Reading an antibody interface on Cas8c, one change at a time

The surface covered by this binder has two characters. One part is a short loop, rich in small and nonpolar residues, whose backbone is open to hydrogen bonding. The other is a set of helix faces that mix greasy patches with polar and charged side chains. The target is the type I-C CRISPR-associated protein Cas8c/Csd1 from Prevotellaceae, possibly one domain of it. Cas8c is a subunit of the type I-C CRISPR surveillance complex.

Target sequence: MNKKIKIMLDESNTNQGYLCGRLFAVLDRIQELAKEKSSIHERYMNAASATPASVFPTILNLSSHHMEKLEGKKNIYEKIKQEIIDKIPAAGFPAHLDLLDQGRFFIGYYHQRQDFFTKKEKENKK

The binder was an antibody Fv, a paired heavy and light variable domain. Its residues carry the prefixes H: and L:, and are numbered sequentially along each chain, not by an antibody scheme.

Starting design: VH: DVKLVESGGGLVKLGGSLKLSCAASGFLIDQFNLSWVRQTPEKRLELVAVIEVVDGKIYYPDTVKGRFTISRDNAQNTLYLQMSSLKSEDTALYYCARGRPILSNILAYWGQGTTLTVSS VL: DVVMTQTPLSLPVSLGDQASISCRSSQSLLDDLGDTLLHWYLQKPGQSPKLLIYKVSNRASGVPDRFSGSGSGTDFTLKISRVEAEDLGVYFCSQDHKLPLTFGGGTKLEIK

Folding the sequences together gives this model.
């Protein structure tokens, strides 16, 4: 018997790699919606997946400026960002992700990005 | 374990200067909003300064603006409060405090405090 | 500045009593995301303040469920369902909706 597992965003997952990947997807999406030419994922994704503490303060700062350009969508993405940030532990971003958690970073990134387009597809149908 | 330890308090004359330190462990100080909060002899709590992650934004209330400077040394993982032109009203127990979660000013972590006494 | 007003200033109790502390803000603490940015701190004798309740009703880590917060708009209440000796100290409400962060004047919970 072959059961297909539906790939869906796991909003309750507290793994640090997964959370960092989700957050990166949100920040990259905010930049896309702000219509910036540069790409956070092209510049920062490898470092964010390996050494999150060295990168996330920088991309959070960039994102705050991109967010000011998101008129009608600002609160939606700010709320998603806050929900992810609330799950980051007391020690903050990890200095380093091991290879397994780097893999979970990319899973979290993919899951969160897919969720943005799944919701957009439903809205377009209406 | 998140830990904050203040030091550098003491007795200072009116108009004098003093620098307070807050040694942080268990987190990197450039990842969180950090505050100095003082407790007056009347036991009131007052914000003195905050430095935020976003843009390194700094806020001072009018009571200390122009006299106090918050800063941090990321290599030493230490927060500072440089105080000058001290007044009798600045006599207080000074706490270092950290927000939780990231980007928040909900002060979930406090040090033990260090006392400043300003005398004539 | 947002003014935070606490009542009562002193609350004498017997152990096992219910205790109730009020806090009022001079303006709404509701932010753009629907959160109400009202927090409660406990300062036990000889200690630094500790976060007790955040965003009106959420208990901080390690805070027993006999502590509860409620309220909306500008009127807030902290309740202790059954006071224990370890609950004695000074309670402060606080807001971080507008800078500067401001605190209430405190309520001392003490034994009758």
């Amino acid at each position: 018997m072959n059961k297909k597992i539906k790939i869906m965003l796991d909003e309750s997952n507290t793994n640090q790699g997964y959370l960092c990947g989700r957050l990166f997807a949100v920040l990259d999406r905010i930049q896309e919606l702000a219509k910036e030419k540069s790409s956070i994922h092209e510049r920062y994704m490898n470092a964010a997946s390996a050494t999150p503490a060295s990168v996330f303060p920088t991309i959070l700062n960039l994102s705050s400026h991109h967010m000011e350009k998101l008129e009608g969508k600002k609160n939606i993405y700010e709320k998603i960002k806050q929900e992810i940030i609330d799950k980051i532990p007391a020690a903050g971003f990890p200095a380093h992700l091991d290879l397994l958690d780097q893999g979970r970073f990319f899973i979290g990134y993919y899951h969160q990005r897919q969720d943005f387009f799944t919701k957009k597809e439903k809205e377009n149908k209406k | 374990d998140v830990k904050l330890v203040e030091s550098g308090g003491g007795l200072v004359k009116l108009g004098g200067s003093l620098k307070l330190s807050c040694a942080a462990s268990g987190f990197l100080i450039d990842q969180f909003n950090l505050s100095w909060v003082r407790q007056t002899p009347e036991k009131r709590l007052e914000l003195v300064a905050v430095i935020e992650v976003v843009d390194g934004k700094i806020y001072y209330p009018d009571t200390v603006k122009g006299r106090f400077t918050i800063s941090r040394d990321n290599a030493q993982n230490t927060l500072y409060l440089q105080m000058s032109s001290l007044k009798s009203e600045d006599t207080a127990l000074y706490y270092c405090a950290r927000g939780r979660p990231i980007l928040s000013n909900i002060l979930a972590y406090w040090g033990q405090g260090t006392t400043l006494t300003v005398s004539s | 500045d947002v003014v935070m007003t606490q009542t009562p200033l002193s609350l004498p109790v017997s152990l096992g009593d219910q205790a109730s502390i009020s806090c009022r803000s001079s303006q709404s603490l509701l932010d753009d995301l629907g959160d109400t940015l009202l927090h409660w701190y406990l300062q036990k004798p000889g200690q630094s303040p500790k976060l007790l309740i955040y965003k009106v009703s959420n208990r901080a880590s390690g805070v027993p469920d006999r502590f509860s917060g409620s309220g909306s708009g500008t009127d807030f209440t902290l309740k202790i369902s059954r006071v224990e000796a370890e609950d004695l100290g000074v309670y402060f409400c606080s807001q971080d909706h507008k800078l500067p962060l401001t605190f209430g004047g405190g309520t001392k919970l003490e034994i009758k």

The structures and the verdicts on every mutant were all computed; none of them was measured.

On the target, the loop part comprised I88, A90, A91, G92 and F93. The helical part included P57, L60, N61, S64 and H65 in one stretch, and N75, E78, I85 and D86 further along. In the starting model, the first heavy-chain loop covered the target loop: H:F27 lay against A91, H:F32 against A91 and G92, and H:Q31 touched G92 and F93 while its side chain hydrogen-bonded to the backbone of F93. In the second loop, H:V54 met S64 and H:D55 hydrogen-bonded to N61 and H65. The third loop sat over I85, D86 and the target loop, through H:R98, H:R100, H:P101, H:I102 and H:L103. The light chain contributed mainly L:L33, against N75 and E78. This starting design was the first incumbent.

The first mutant carried the change H:Q31I. It was strongly disfavored by the calculation, and the incumbent stayed. Glutamine had offered both contact with target G92 and F93 and a side-chain hydrogen bond to the backbone of F93. Isoleucine is nonpolar and cannot make that bond, which probably accounts for part of the loss. The mutant's interface was not modelled with confidence, so there were no new contacts to read.

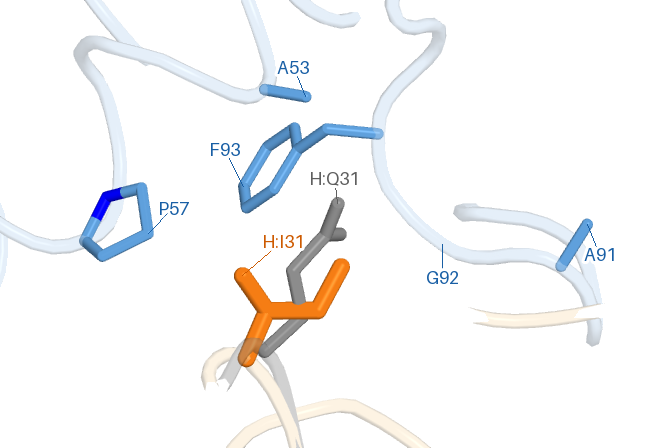
Close-up of H:Q31I laid onto the earlier design's pose, with the old side chain in gray, the new one in orange, and target residues A53, P57, A91, G92 and F93 in blue. Each close-up shows one of several predicted models, with close polar atoms joined by dashes; the text follows the consensus of the predictions, so the two can differ.

On the light chain, the change L:L33F was disfavored by the calculation, so the incumbent was kept. Leucine had touched target N75 and E78; phenylalanine touched both and added K74. More contact did not bring a better verdict. A larger, aromatic ring may simply suit these polar and charged neighbors less well than leucine, but the contacts themselves do not show why.

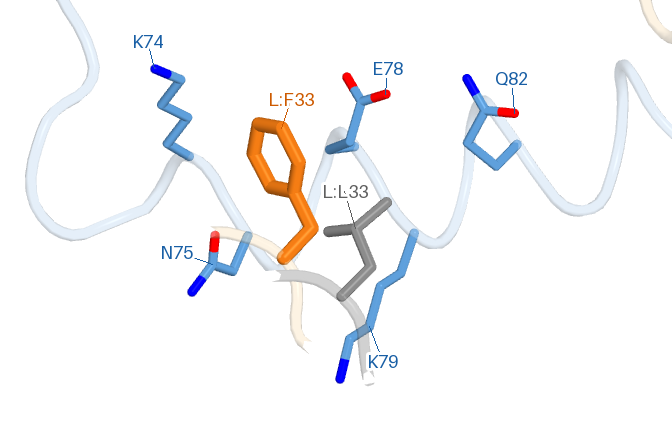
Close-up of L:L33F with target residues K74, N75, E78, K79 and Q82.

One position earlier, the change L:D32Q was neither favored nor disfavored by the calculation, and the incumbent remained in place. Aspartate made only marginal contact with target N75, and glutamine did the same. The change removed a negative charge, yet with so little contact before or after, it is plausible that the side chain had little influence here.

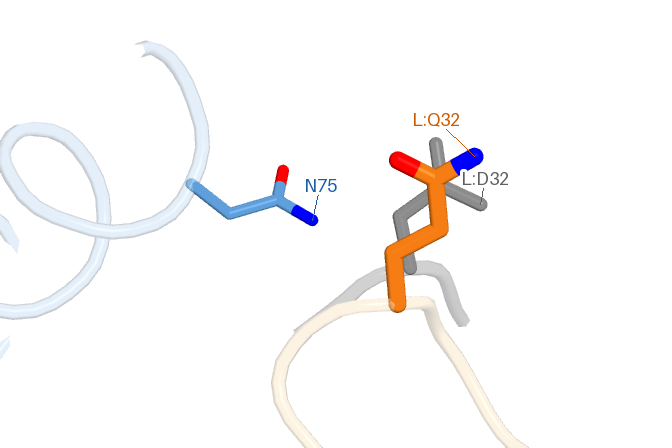
Close-up of L:D32Q with target residue N75.

The change H:I102K, in the third heavy-chain loop, was strongly disfavored by the calculation and was not carried forward. Isoleucine had rested against target I85 and F93, two nonpolar residues. Lysine brings a positive charge into those surroundings, a likely reason for the poor result. The model gave no reliable placement for the mutant, so its actual contacts cannot be described.

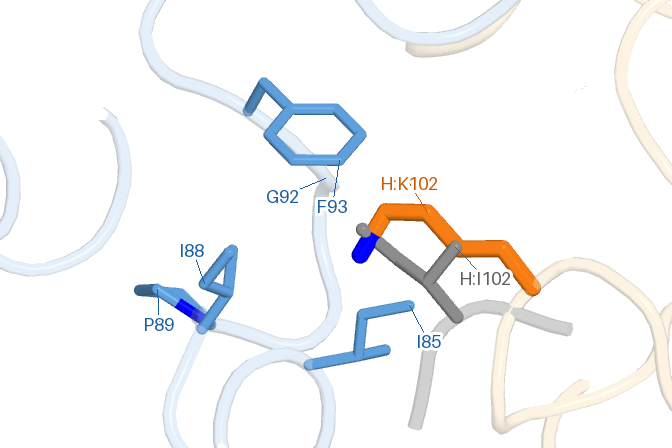
Close-up of H:I102K with target residues I85, I88, P89, G92 and F93.

With H:V54I, in the second heavy-chain loop, the mutant was favored by the calculation and became the new incumbent. Valine had touched target S64 alone. Isoleucine, larger by one carbon and still nonpolar, kept S64 and also reached L60. The extra nonpolar contact with leucine is a reasonable explanation for the predicted gain.

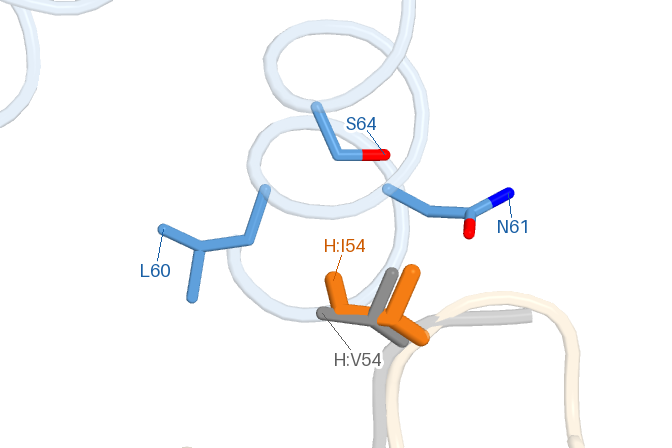
Close-up of H:V54I with target residues L60, N61 and S64.

Its neighbor was altered in the mutant H:V53R, built on the incumbent with H:I54. This was strongly disfavored by the calculation, and the incumbent stood. Valine at 53 had no lasting contact with the target, whereas arginine lay against P57. H:R100 also came to touch A90. The mutant therefore gained contacts and still fell sharply. Placing a charged side chain against nonpolar proline may be part of the cost, though the contacts do not account for its size.

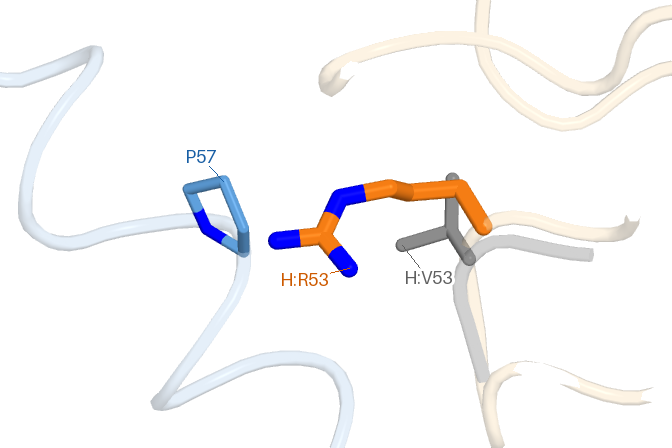
Close-up of H:V53R with target residue P57.

Position 102 came up again with H:I102M. The calculation neither favored nor disfavored this change, and the incumbent was retained. In the incumbent, isoleucine touched target I88 and F93. Methionine kept both and added I85 and G92, while H:R100 again touched A90. Methionine is also nonpolar, which may be why it was tolerated, but the longer contact list brought no predicted advantage.

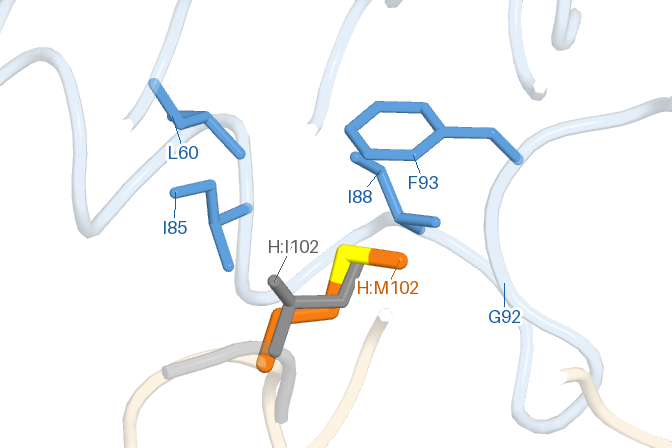
Close-up of H:I102M with target residues L60, I85, I88, G92 and F93.

In the first heavy-chain loop, the change H:F27V was strongly disfavored by the calculation, leaving the incumbent unchanged. Phenylalanine had touched target A91, and so did valine, while H:R100 gained its contact with A90. On paper nothing was lost. Valine is smaller and has no aromatic ring, so it may cover the alanine less fully, but the listed contacts do not explain so large a drop.

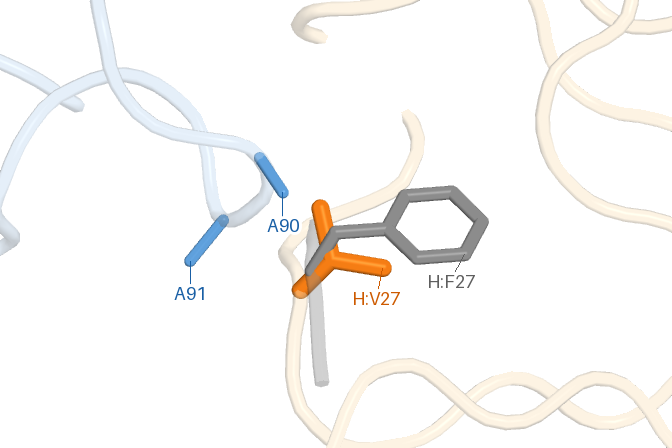
Close-up of H:F27V with target residues A90 and A91.

The mutant H:F32N was disfavored by the calculation, and the incumbent held its place. Here the loss was visible: phenylalanine had covered target A91 and G92, while asparagine kept no stable contact with the target. The surroundings shifted too. The H:Q31 side chain hydrogen-bonded to the backbone of A53 and touched P57, H:R100 touched A90, and H:I102 lost I88. Replacing a large aromatic side chain with a small polar one probably gave up nonpolar cover that the new contacts did not repay.

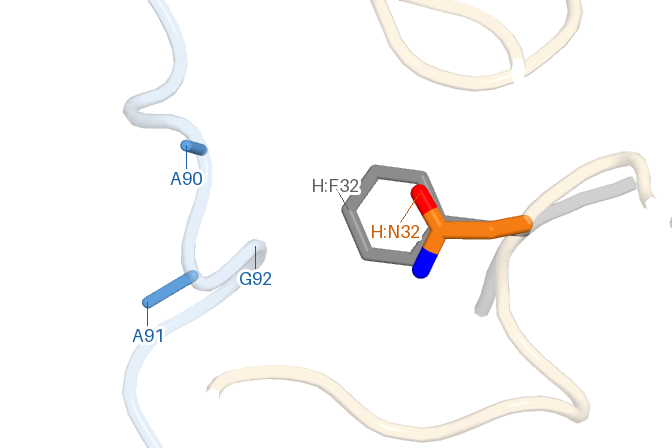
Close-up of H:F32N with target residues A90, A91 and G92.

In the second loop, the change H:D55R reversed a charge. It was neither favored nor disfavored by the calculation, and the incumbent carried on. Aspartate's backbone hydrogen-bonded to target N61 and its side chain to H65. With arginine, the backbone bond to N61 remained, while the side chain hydrogen-bonded to S64, both to its side chain and to its backbone, lay against H65 and formed a salt bridge with E68. H:L103 also gained contact with I85. Arginine's positive charge suits glutamate, but these additions earned no predicted improvement, perhaps because they only offset what aspartate had supplied.

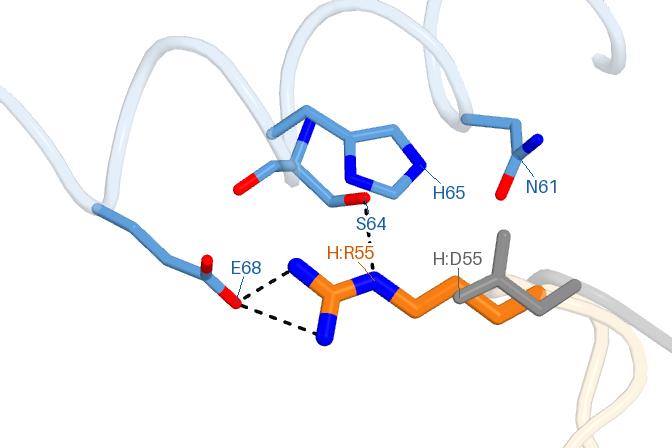
Close-up of H:D55R with target residues N61, S64, H65 and E68.

The same position was then given a nonpolar side chain in H:D55L. Once more the change was neither favored nor disfavored by the calculation, and the incumbent was kept. Leucine lay against target H65 but could not hydrogen-bond to it; the backbone bond to N61 persisted, and H:L103 again met I85. Acidic, basic and nonpolar side chains all scored alike here. The feature they shared was the backbone bond to N61, so the side chain's identity seems to matter little.

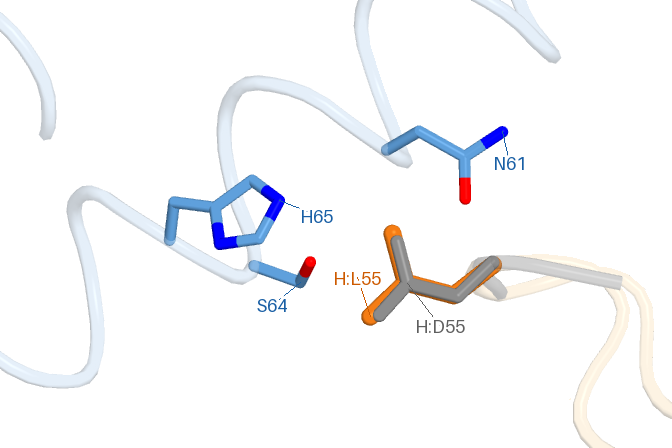
Close-up of H:D55L with target residues N61, S64 and H65.

At position 102, the change H:I102Y was strongly disfavored by the calculation and was set aside. Isoleucine had touched target I88 and F93; the tyrosine mutant, like the lysine one, had no dependable modelled interface. Tyrosine is bulky and carries a polar hydroxyl, and either trait could be a poor match for this nonpolar spot. The data do not separate them.

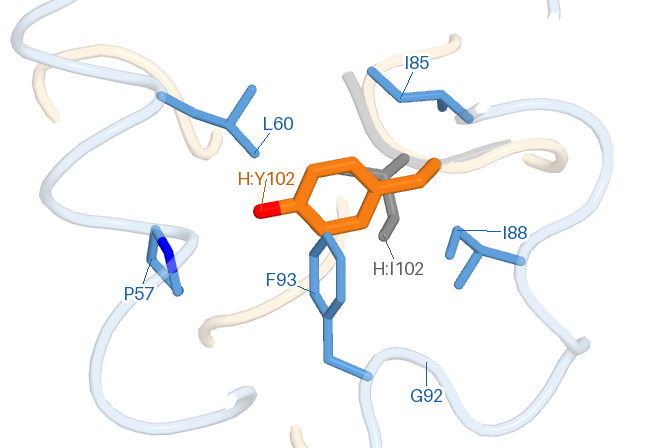
Close-up of H:I102Y with target residues P57, L60, I85, I88, G92 and F93.

Next door, the change H:P101S was favored by the calculation, and the mutant became the incumbent. Proline had touched target I85. Serine gave up that contact and hydrogen-bonded to D86, while H:R100 formed a salt bridge with the same aspartate. Serine's hydroxyl can hydrogen-bond where proline's side chain cannot, so a better answer to the charged D86 is a fair reading of the predicted gain.

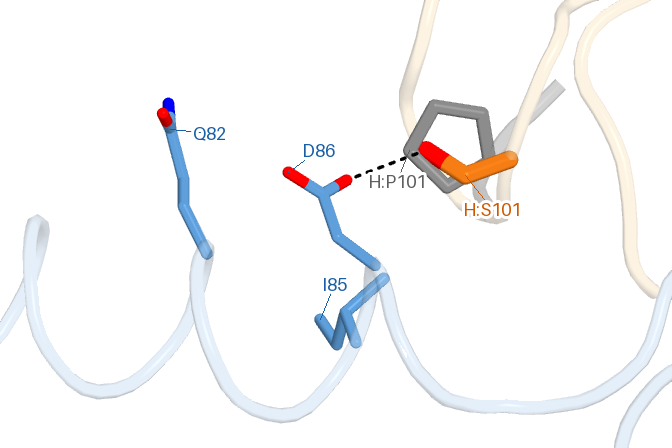
Close-up of H:P101S with target residues Q82, I85 and D86.

The change H:I102P was made on that incumbent, with H:S101 in place. It was favored by the calculation and became the incumbent in turn. Isoleucine had touched target I88 and F93; proline touched both and added I85. Elsewhere, H:Q31 met G92, H:S101 regained contact with I85, and L:K55 formed a salt bridge with D86. Proline is compact and nonpolar, in keeping with its neighbors, but these shifts arrived together, and the model cannot say which mattered most.

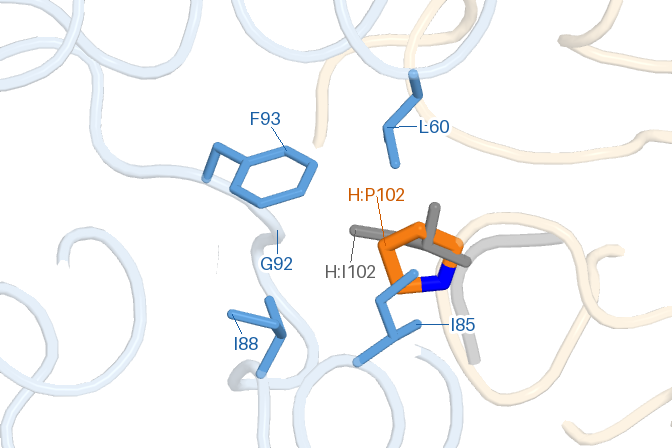
Close-up of H:I102P with target residues L60, I85, I88, G92 and F93.

That mutant was the best design overall, strongly favored over the starting one by the calculation, with a confidently modelled interface. It carried three changes: H:V54I, H:P101S and H:I102P.

Final design: VH: DVKLVESGGGLVKLGGSLKLSCAASGFLIDQFNLSWVRQTPEKRLELVAVIEVIDGKIYYPDTVKGRFTISRDNAQNTLYLQMSSLKSEDTALYYCARGRSPLSNILAYWGQGTTLTVSS VL: DVVMTQTPLSLPVSLGDQASISCRSSQSLLDDLGDTLLHWYLQKPGQSPKLLIYKVSNRASGVPDRFSGSGSGTDFTLKISRVEAEDLGVYFCSQDHKLPLTFGGGTKLEIK

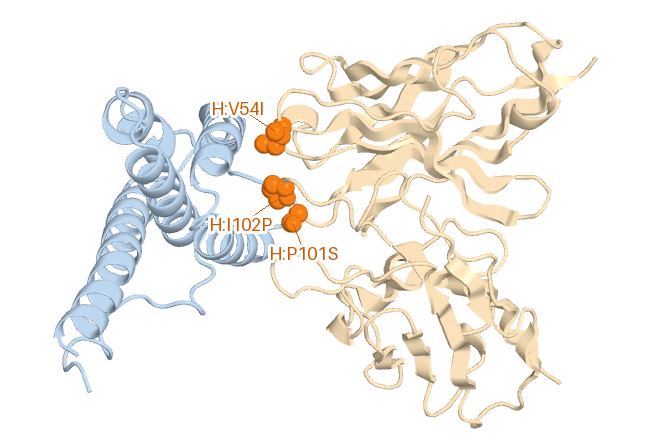
The whole final complex, with the target in pale blue, the binder in pale orange, and the side chains that differ from the start as orange spheres.

What does this target want from a binder? Over the loop at A90 to F93, the predictions favor aromatic side chains at H:27 and H:32, and a glutamine at H:31 that can hydrogen-bond to the backbone of F93. Valine, asparagine and isoleucine, respectively, fared worse there. Beside I85, I88 and F93, position H:102 favors a nonpolar side chain without an aromatic ring: isoleucine and methionine were level and proline did better, though proline was tried only beside H:S101. Lysine and tyrosine are best avoided. Near D86, the predictions favor a small hydroxyl side chain at H:101, with positive charge close by from H:R100 and perhaps L:K55. Against L60 and S64, isoleucine is preferred to valine at H:54, while arginine at H:53 is to be avoided. Leucine is preferred to phenylalanine at L:33, near N75 and E78. Positions H:55 and L:32 tolerated every side chain tried, so they leave room for other design needs. The wider lesson is that a longer list of contacts was no guarantee of a better prediction; the character of each contact deserves as much attention as the number.